# Editing a nanobody against a Thiomicrospira Hpt domain

The surface covered by the binder was a largely helical face of an Hpt domain-containing protein from Thiomicrospira, where nonpolar side chains lay among polar and acidic ones. The binder was a nanobody of 122 residues, numbered here sequentially along the chain. All structures and effects on binding came from computation, not from experiment.

Target sequence: MSQILDYDNLNMLKDVIGDDLKAILKSFNEITPQLIGQLAQAINQQNAPEVRHHAHTLKGSAANVGAIELPALCYELENMGQAGELKGAEAIFSQIQTSYANLASAVNDYINTEL

Starting binder: QVQLVESGGGLVQAGGSLRLSCAASGRIDSTYIIGWFRQAPGKERDIVAAISWGSGRTYYADSVKGRFTISRDNAKNTVYLQMNSLKPEDTAVYYCNALRVLGGIISGEDSWGQGTQVTVSS

Predicted structure:
Amino acid sequence: MSQILDYDNLNMLKDVIGDDLKAILKSFNEITPQLIGQLAQAINQQNAPEVRHHAHTLKGSAANVGAIELPALCYELENMGQAGELKGAEAIFSQIQTSYANLASAVNDYINTEL
Amino acid sequence: QVQLVESGGGLVQAGGSLRLSCAASGRIDSTYIIGWFRQAPGKERDIVAAISWGSGRTYYADSVKGRFTISRDNAKNTVYLQMNSLKPEDTAVYYCNALRVLGGIISGEDSWGQGTQVTVSS
């Protein structure tokens, strides 16, 4: 994965939403760690339906702010949860944690430079 | 959740015009943003234009400004993309997709339809 954030998507949101985008992006960075924690717990409990559910939620939320890499990783976990086959879920989750750290930093930089 | 169906593509000579339609099969309200995207062979999908259903605020990519116009028709539950002064480089499959902004949260579809082909011959 070579891109973290789709800046054309963010620029569209800025033009169409306007002043509210800053608060929306701040909320994303504030809420998303809780979603990641819920996903971690579902994996630890081997709860495939909850892995599917939380991965799906994180996928959509990240995609909507323009994330590129994180939604793809979430899609992998969502499919594993749907199939009831969680072998390898911890490795994908580790990549999700790294991807979110990079994403959160990129989102903060966008807020500070463009909003 | 709304479903969106693209139509109106075709073959047109450079300099010509086409109007694309994005018809919604569910409720659209003031919280929706509808965007047009395009993907040429071997290229990534790019945003072309977007419109807020509620406010009417718009966005256009630099490559289409002054040539393309996005609009909405509440009665027909439809978003249009009027494409004028078409160039061969506008050749692509065109898709529409929706986001929703509600309660300070952006949500939307993570899947894409088949799109509508626009081919501009020189």
């Amino acid at each position: 994965m070579s891109q973290i954030l789709d800046y054309d998507n963010l620029n569209m949101l800025k033009d169409v939403i306007g002043d509210d985008l800053k608060a929306i992006l701040k909320s994303f960075n504030e809420i998303t760690p809780q979603l990641i924690g819920q996903l971690a717990q579902a994996i630890n409990q081997q709860n495939a339906p909850e892995v599917r559910h939380h991965a799906h939620t994180l996928k959509g939320s990240a995609a909507n702010v323009g994330a590129i890499e994180l939604p793809a990783l979430c899609y992998e976990l969502e499919n594993m949860g749907q199939a009831g086959e969680l072998k390898g879920a911890e490795a994908i989750f580790s990549q999700i944690q790294t991807s979110y750290a990079n994403l959160a930093s990129a989102v903060n930089d966008y807020i500070n430079t463009e909003l | 959740q709304v479903q969106l169906v693209e139509s109106g593509g075709g073959l047109v000579q450079a300099g010509g015009s086409l109007r694309l339609s994005c018809a919604a099969s569910g409720r659209i309200d003031s919280t929706y943003i509808i965007g047009w995207f395009r993907q040429a062979p071997g290229k990534e999908r790019d945003i072309v234009a977007a419109i807020s259903w509620g406010s009417g605020r718009t966005y256009y990519a630099d490559s289409v400004k002054g040539r393309f116009t996005i609009s909405r028709d509440n009665a027909k539950n439809t978003v249009y993309l009027q494409m004028n002064s078409l160039k061969p480089e506008d050749t692509a499959v065109y898709y529409c997709n929706a986001l929703r902004v509600l309660g300070g949260i952006i949500s939307g579809e993570d899947s894409w339809g088949q799109g509508t082909q626009v081919t501009v011959s020189s």

In the starting model, the binder's framework residue Ile47 and CDR2 residues Ala50 and Tyr59 surrounded the target's Met12. Ile33 in CDR1 lay against the target's Val16 and Ile17, while Arg57 in CDR2 hydrogen-bonded to the backbone of the target's Asp15 and Val16. From CDR3, Val101 met the target's Ile17, and Ile106 reached its Leu13, Ile17, Ile24 and Asn64.

Each design was made by editing the best design so far and was compared with it.

## Ser55Pro

Ser55Pro seemed to leave predicted affinity intact. This CDR2 serine had only grazed the target's Val16, and proline made no consistent contact. The binder's Arg57 traded its hydrogen bond to the backbone of the target's Asp15 for one to that of Ile17, perhaps an even exchange. The edit was not kept.

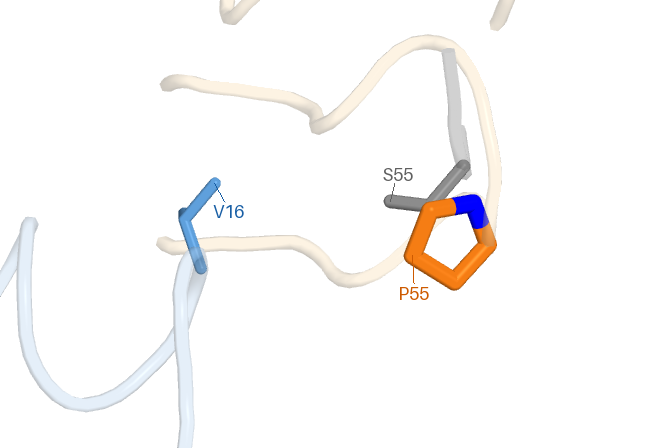
Ser55Pro near the target's Val16, with the old side chain in gray, the new one in orange and target residues in blue. The close-ups each come from a single predicted structure, whose polar contacts are dashed; a bond that most other predictions lack is treated as absent in the text.

## Ile33Tyr

The Ile33Tyr variant lost affinity in the model. Like isoleucine, tyrosine lay against the target's Val16 and Ile17, and it added a hydrogen bond to Asp20. However, the binder's Arg57 stopped resting on Val16. The large ring may have disturbed the nonpolar fit by more than one hydrogen bond could repay, and Ile33 stayed.

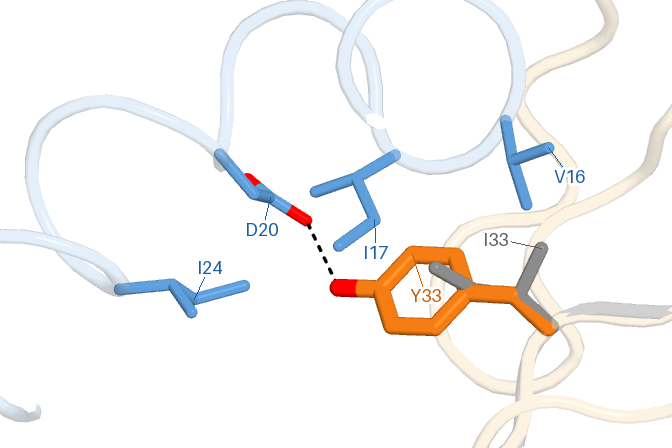
Ile33Tyr with the target's Val16, Ile17, Asp20 and Ile24, the old binder overlaid on the new pose.

## Ser107Asp

The Ser107Asp edit spared predicted affinity for the target. Both side chains at this CDR3 position only brushed the target's Asn64, so the added negative charge had no evident partner. The starting design remained the best so far.

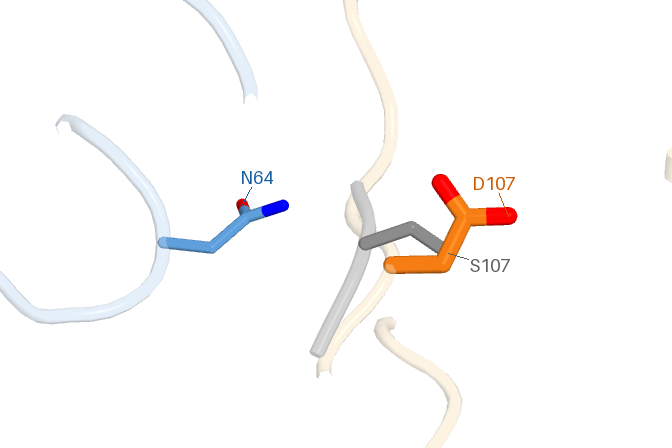
Ser107Asp beside the target's Asn64.

## Gly104Arg

With Gly104Arg in place, the binder was predicted to bind better. Glycine, which has no side chain, had scarcely reached the target's Ile24 from CDR3. Arginine lay across both Ala23 and Ile24, as its long hydrocarbon stem allows, and also brought a positive charge to an acidic target. This became the best design so far.

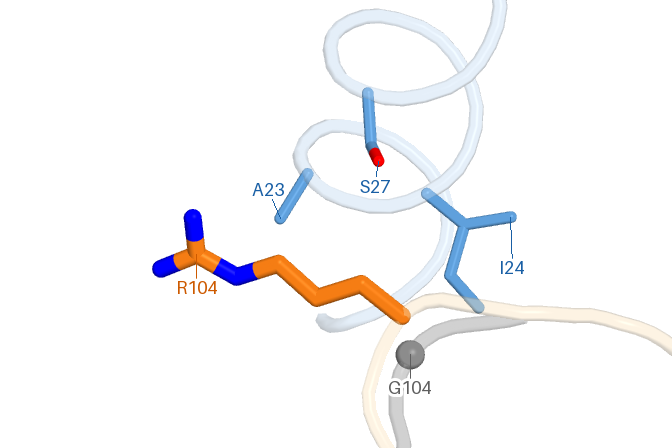
Gly104Arg with the target's Ala23, Ile24 and Ser27.

## Ser52Leu

Ser52Leu appeared to diminish modelled affinity. In CDR2, leucine turned a glancing contact with the target's Val16 into a full one. Yet the binder's Val101 lost the target's Ile17, and Arg104 lost Ile24. Extra bulk here probably shifted CDR3 away from its partners, so serine was retained.

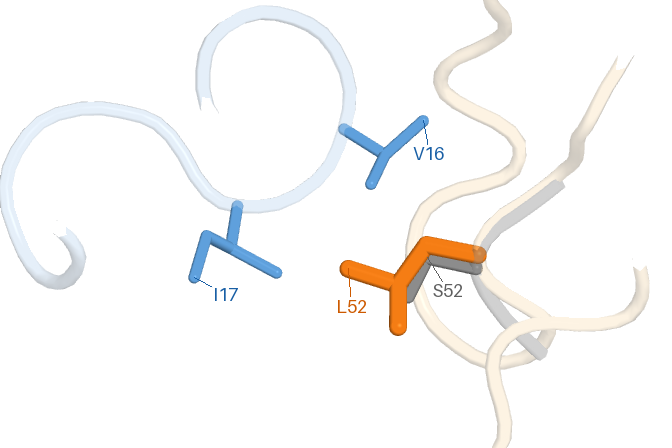
Ser52Leu with the target's Val16 and Ile17.

## Ser107Ala

The Ser107Ala variant kept its predicted affinity. Alanine skimmed the target's Asn64 just as serine had, which suggested that the hydroxyl contributed little in this version of the loop. The edit was not carried forward.

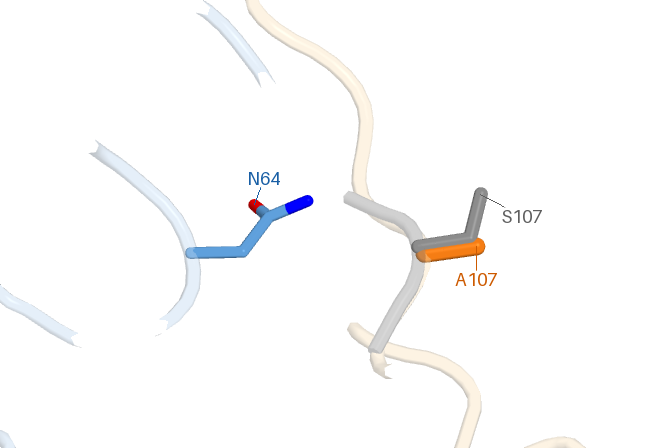
Ser107Ala beside the target's Asn64.

## Ile51Thr/Ile106Leu/Ser107Asp/Gly108Ser

The combination Ile51Thr/Ile106Leu/Ser107Asp/Gly108Ser boosted computed affinity for the target. Thr51 in CDR2 stayed at the fringe of the target's Val16, and Asp107 at the fringe of Asn64. Leu106 preserved isoleucine's contacts with the target's Leu13, Ile24 and Asn64, including a backbone hydrogen bond to the last.

The new contacts centered on the target's Asn64. Ser108 hydrogen-bonded to it, where glycine had hardly made contact, and the binder's Leu99 settled against it. Closer engagement of this asparagine was a plausible explanation, but no single edit could be credited. All four were carried forward.

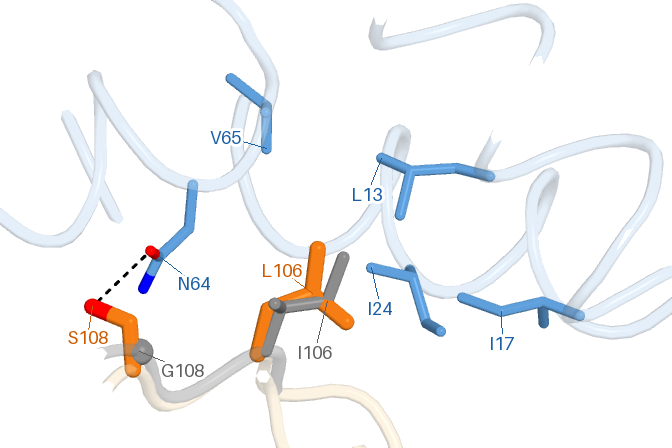
Ile106Leu and Gly108Ser with the target's Leu13, Ile17, Ile24, Asn64 and Val65.

## Asp110Asn

Once Asp110Asn was added, the binder was expected to bind better. Aspartate at this CDR3 position had made only marginal contact with the target's His56. Asparagine, whose neutral amide can donate as well as accept hydrogen bonds, bonded to Asn64 instead.

The rest of the loop adjusted. The binder's Ser108 gave up its own bond to Asn64 and moved against the target's Thr57, the backbone of Asp107 bonded to Asn64, and Ile105 reached the target's Ile31. The predicted gain may have come from this whole arrangement. This became the best design so far.

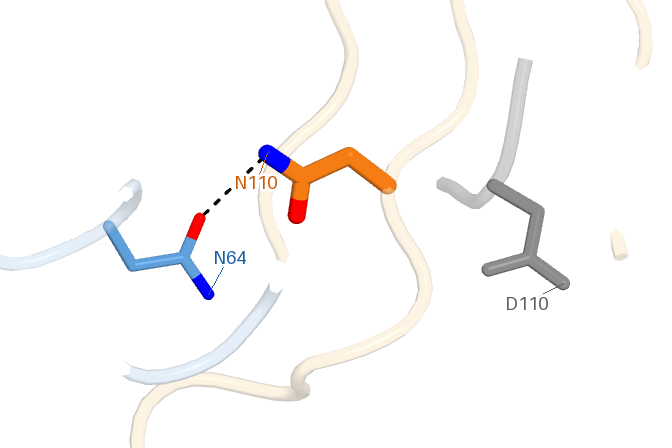
Asp110Asn with the target's Asn64, the old binder overlaid on the new pose.

## Arg57Tyr

Arg57Tyr seemed to diminish predicted affinity sharply. Arginine had rested on the target's Val16 and hydrogen-bonded to the backbone of Asp15. The variant could not be placed reliably on the target, so its contacts were unknown. A rigid ring presumably could not replace a flexible chain tipped with hydrogen-bond donors, and the edit was rejected.

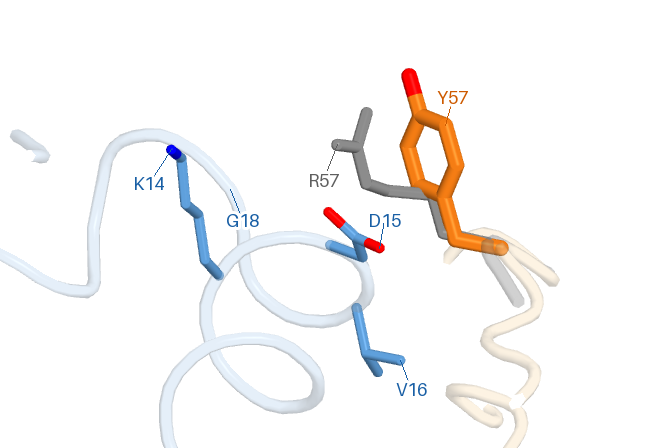
Arg57Tyr with the target's Lys14, Asp15, Val16 and Gly18, the variant overlaid on the earlier design's pose.

## Ile33Val

The Ile33Val variant lost a great deal of modelled affinity. One carbon shorter, valine still touched the target's Val16 but no longer reached Ile17. CDR3 changed too: Ile105 left the target's Ile31, Ser108 left Thr57, and Asp107 lost its backbone bond to Asn64. A regained bond from Ser108 to Asn64 and a contact from Arg104 to the target's Ser27 did not compensate.

With tyrosine also disfavored, position 33 appeared to need a closely fitted aliphatic side chain. Isoleucine stayed.

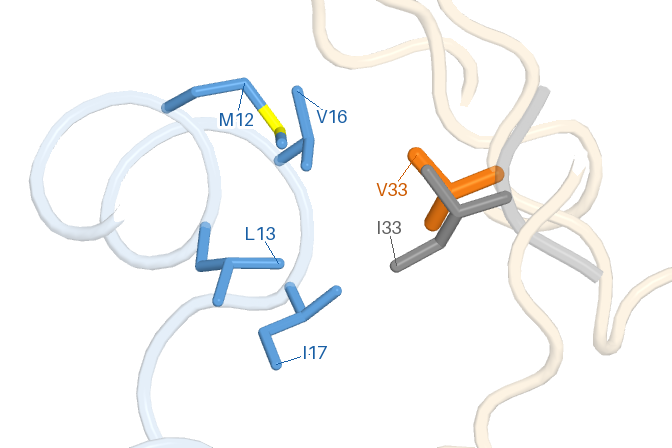
Ile33Val with the target's Met12, Leu13, Val16 and Ile17.

## Arg57Lys

The Arg57Lys edit compromised predicted affinity for the target. Lysine preserved the positive charge and the contact with the target's Val16, but not the hydrogen bond to the Asp15 backbone. In CDR3, Ser108 returned to the target's Asn64, while the contacts to Ile31 and Thr57 and the backbone bond from Asp107 disappeared.

Charge alone was evidently insufficient. Together with the tyrosine result, this pointed to the reach and bonding geometry of the guanidinium group, and Arg57 was retained.

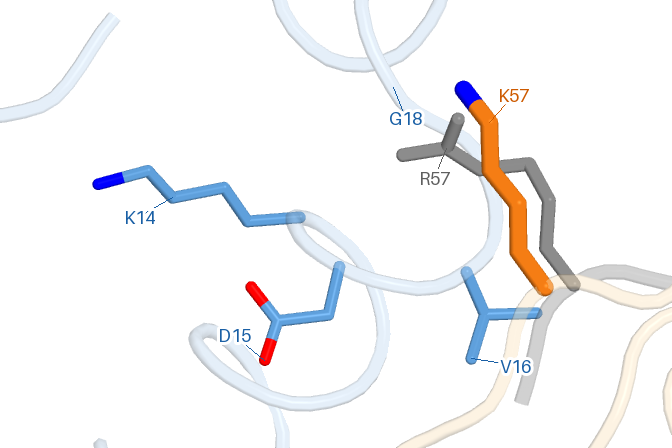
Arg57Lys with the target's Lys14, Asp15, Val16 and Gly18.

## Arg104Lys

With Arg104Lys in place, the binder was predicted to bind about equally well. By this stage Arg104 rested only on the target's Ala23, and lysine did likewise. Either long, positively charged side chain seemed to serve here, and the best design so far kept arginine.

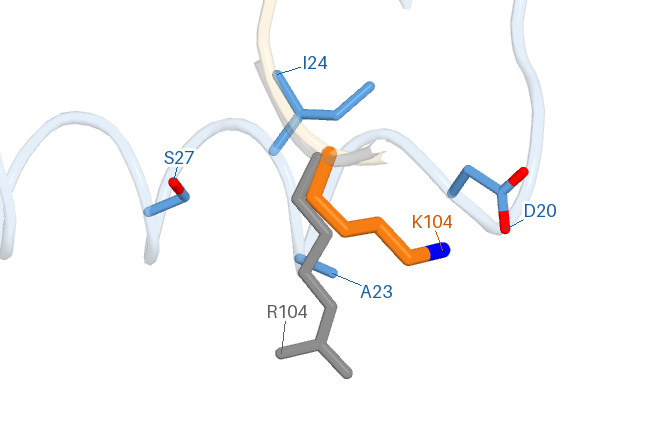
Arg104Lys with the target's Asp20, Ala23, Ile24 and Ser27.

## Ser108Met

Ser108Met appeared to diminish computed affinity greatly. Serine had fitted against the target's Thr57, Gly60 and Ser61, whereas methionine lay against Ile24 and Asn64. The binder's Ile105 moved from the target's Ile31 to Ile24, Phe28 and Ser61, while Leu99 lost Asn64 and Arg104 lost Ala23.

Methionine was probably too large for serine's close approach to the helix, forcing the loop to rearrange. The new nonpolar contacts did not make up for this, and Ser108 stayed.

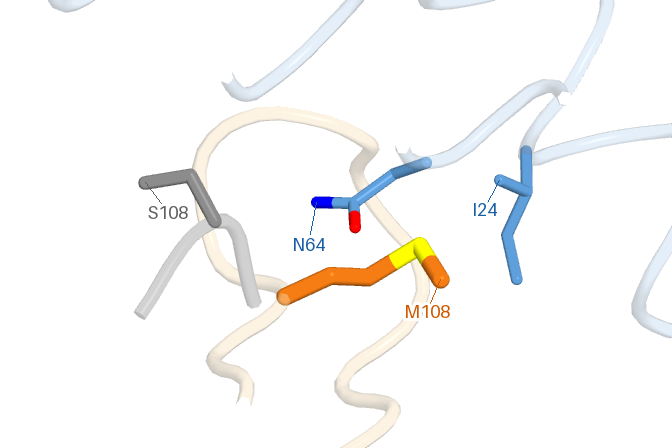
Ser108Met with the target's Ile24 and Asn64, the old binder overlaid on the new pose.

## Arg104Gln

The Arg104Gln variant lost predicted affinity. Glutamine still lay against the target's Ala23, so the contacts did not explain the result. Arginine and lysine had performed alike, while glycine and glutamine did worse, which suggested that positive charge or greater length helped. Attraction to the target's nearby Asp20 was conceivable, although no salt bridge was seen. The edit was dropped.

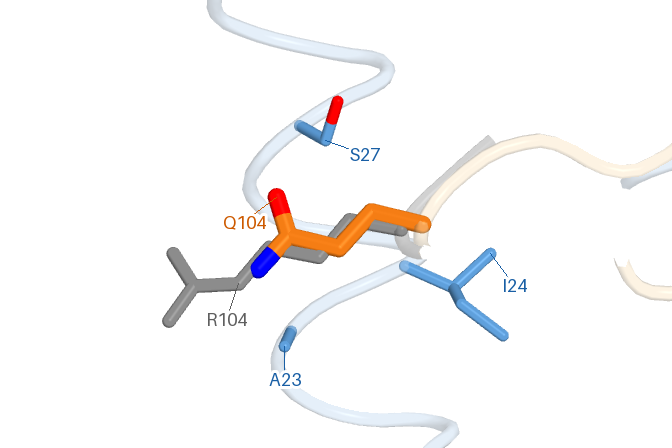
Arg104Gln with the target's Ala23, Ile24 and Ser27.

## Asp107Asn

The Asp107Asn edit compromised modelled affinity for the target. The backbone hydrogen bond from this position to the target's Asn64 vanished, leaving only a light touch. The binder's Ile105 also lost the target's Ile31, and Ser108 lost Thr57 and Gly60.

Any residue has a backbone, so aspartate presumably acted indirectly, by supporting the loop's shape. Serine, alanine and aspartate had been interchangeable earlier, so this role probably depended on the edited neighbors. Asp107 was kept.

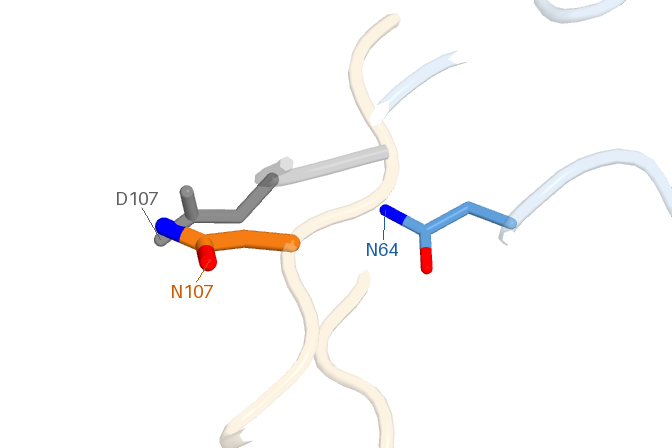
Asp107Asn beside the target's Asn64.

## Arg104Gly/Asp107Ser/Ser108Gly/Asn110Asp

With Arg104Gly/Asp107Ser/Ser108Gly/Asn110Asp in place, the binder was predicted to bind far worse. These edits restored four starting residues in CDR3. Gly104 lost the target's Ala23, Gly108 lost Thr57, Gly60 and Ser61, and neither Ser107 nor Asp110 hydrogen-bonded to Asn64. Asp110 rested on the target's His56 instead, while the binder's Glu109 lost its bond to that histidine and Ile105 left Ile31.

The result supported the four replaced residues as a group, without apportioning their effect, and the reversions were discarded.

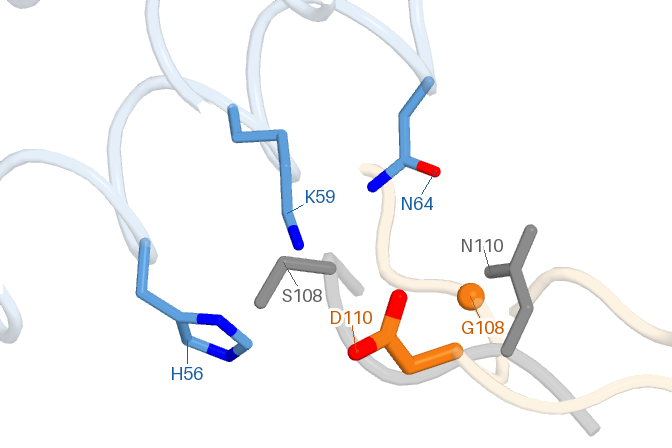
Ser108Gly and Asn110Asp with the target's His56, Lys59 and Asn64, the old binder overlaid on the new pose.

## The final design

The best design overall was the one completed by Asp110Asn, carrying Ile51Thr/Gly104Arg/Ile106Leu/Ser107Asp/Gly108Ser/Asp110Asn. It was predicted to bind far better than the starting nanobody, and its interface was modelled with confidence.

Final binder: QVQLVESGGGLVQAGGSLRLSCAASGRIDSTYIIGWFRQAPGKERDIVAATSWGSGRTYYADSVKGRFTISRDNAKNTVYLQMNSLKPEDTAVYYCNALRVLGRILDSENSWGQGTQVTVSS

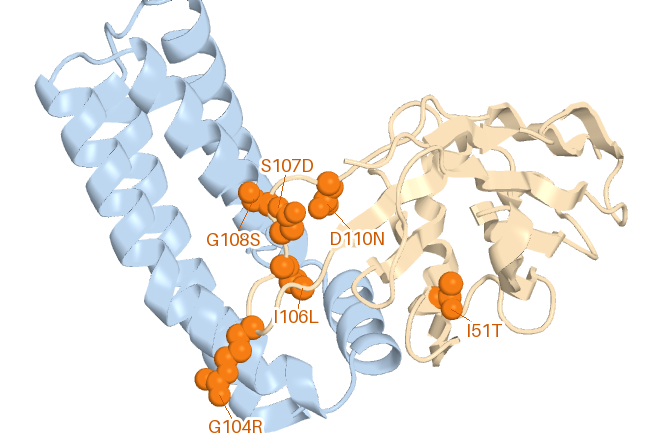
The whole final complex, with the target in pale blue, the binder in pale orange and side chains that differ from the start as orange spheres.

## What the target wanted from a binder

Around the target's Asp15, Val16 and Ile17, the predictions favored keeping the original side chains: isoleucine at binder position 33 for nonpolar fit, arginine at 57 for hydrogen bonding to the backbone, and a small residue at 52. The binder's Ile47, Ala50 and Tyr59 covered Met12, and Val101 met Ile17, although these positions were never varied.

In CDR3, the predictions favored a long, positive side chain at 104 over the target's Ala23, and a small serine at 108 against Thr57, Gly60 and Ser61. Asparagine at 110 and aspartate at 107, the latter through its backbone, bonded to the target's Asn64. Aliphatic residues at 99, 105 and 106 covered Asn64, Ile31 and Ile24, and Glu109 bonded to His56.

The predictions disfavored added bulk at binder positions 33, 52 and 108, shortening Ile33, replacing Arg57, and removing the charge at 104 or, in the edited loop, at 107. A new local contact tended not to pay when it displaced contacts elsewhere.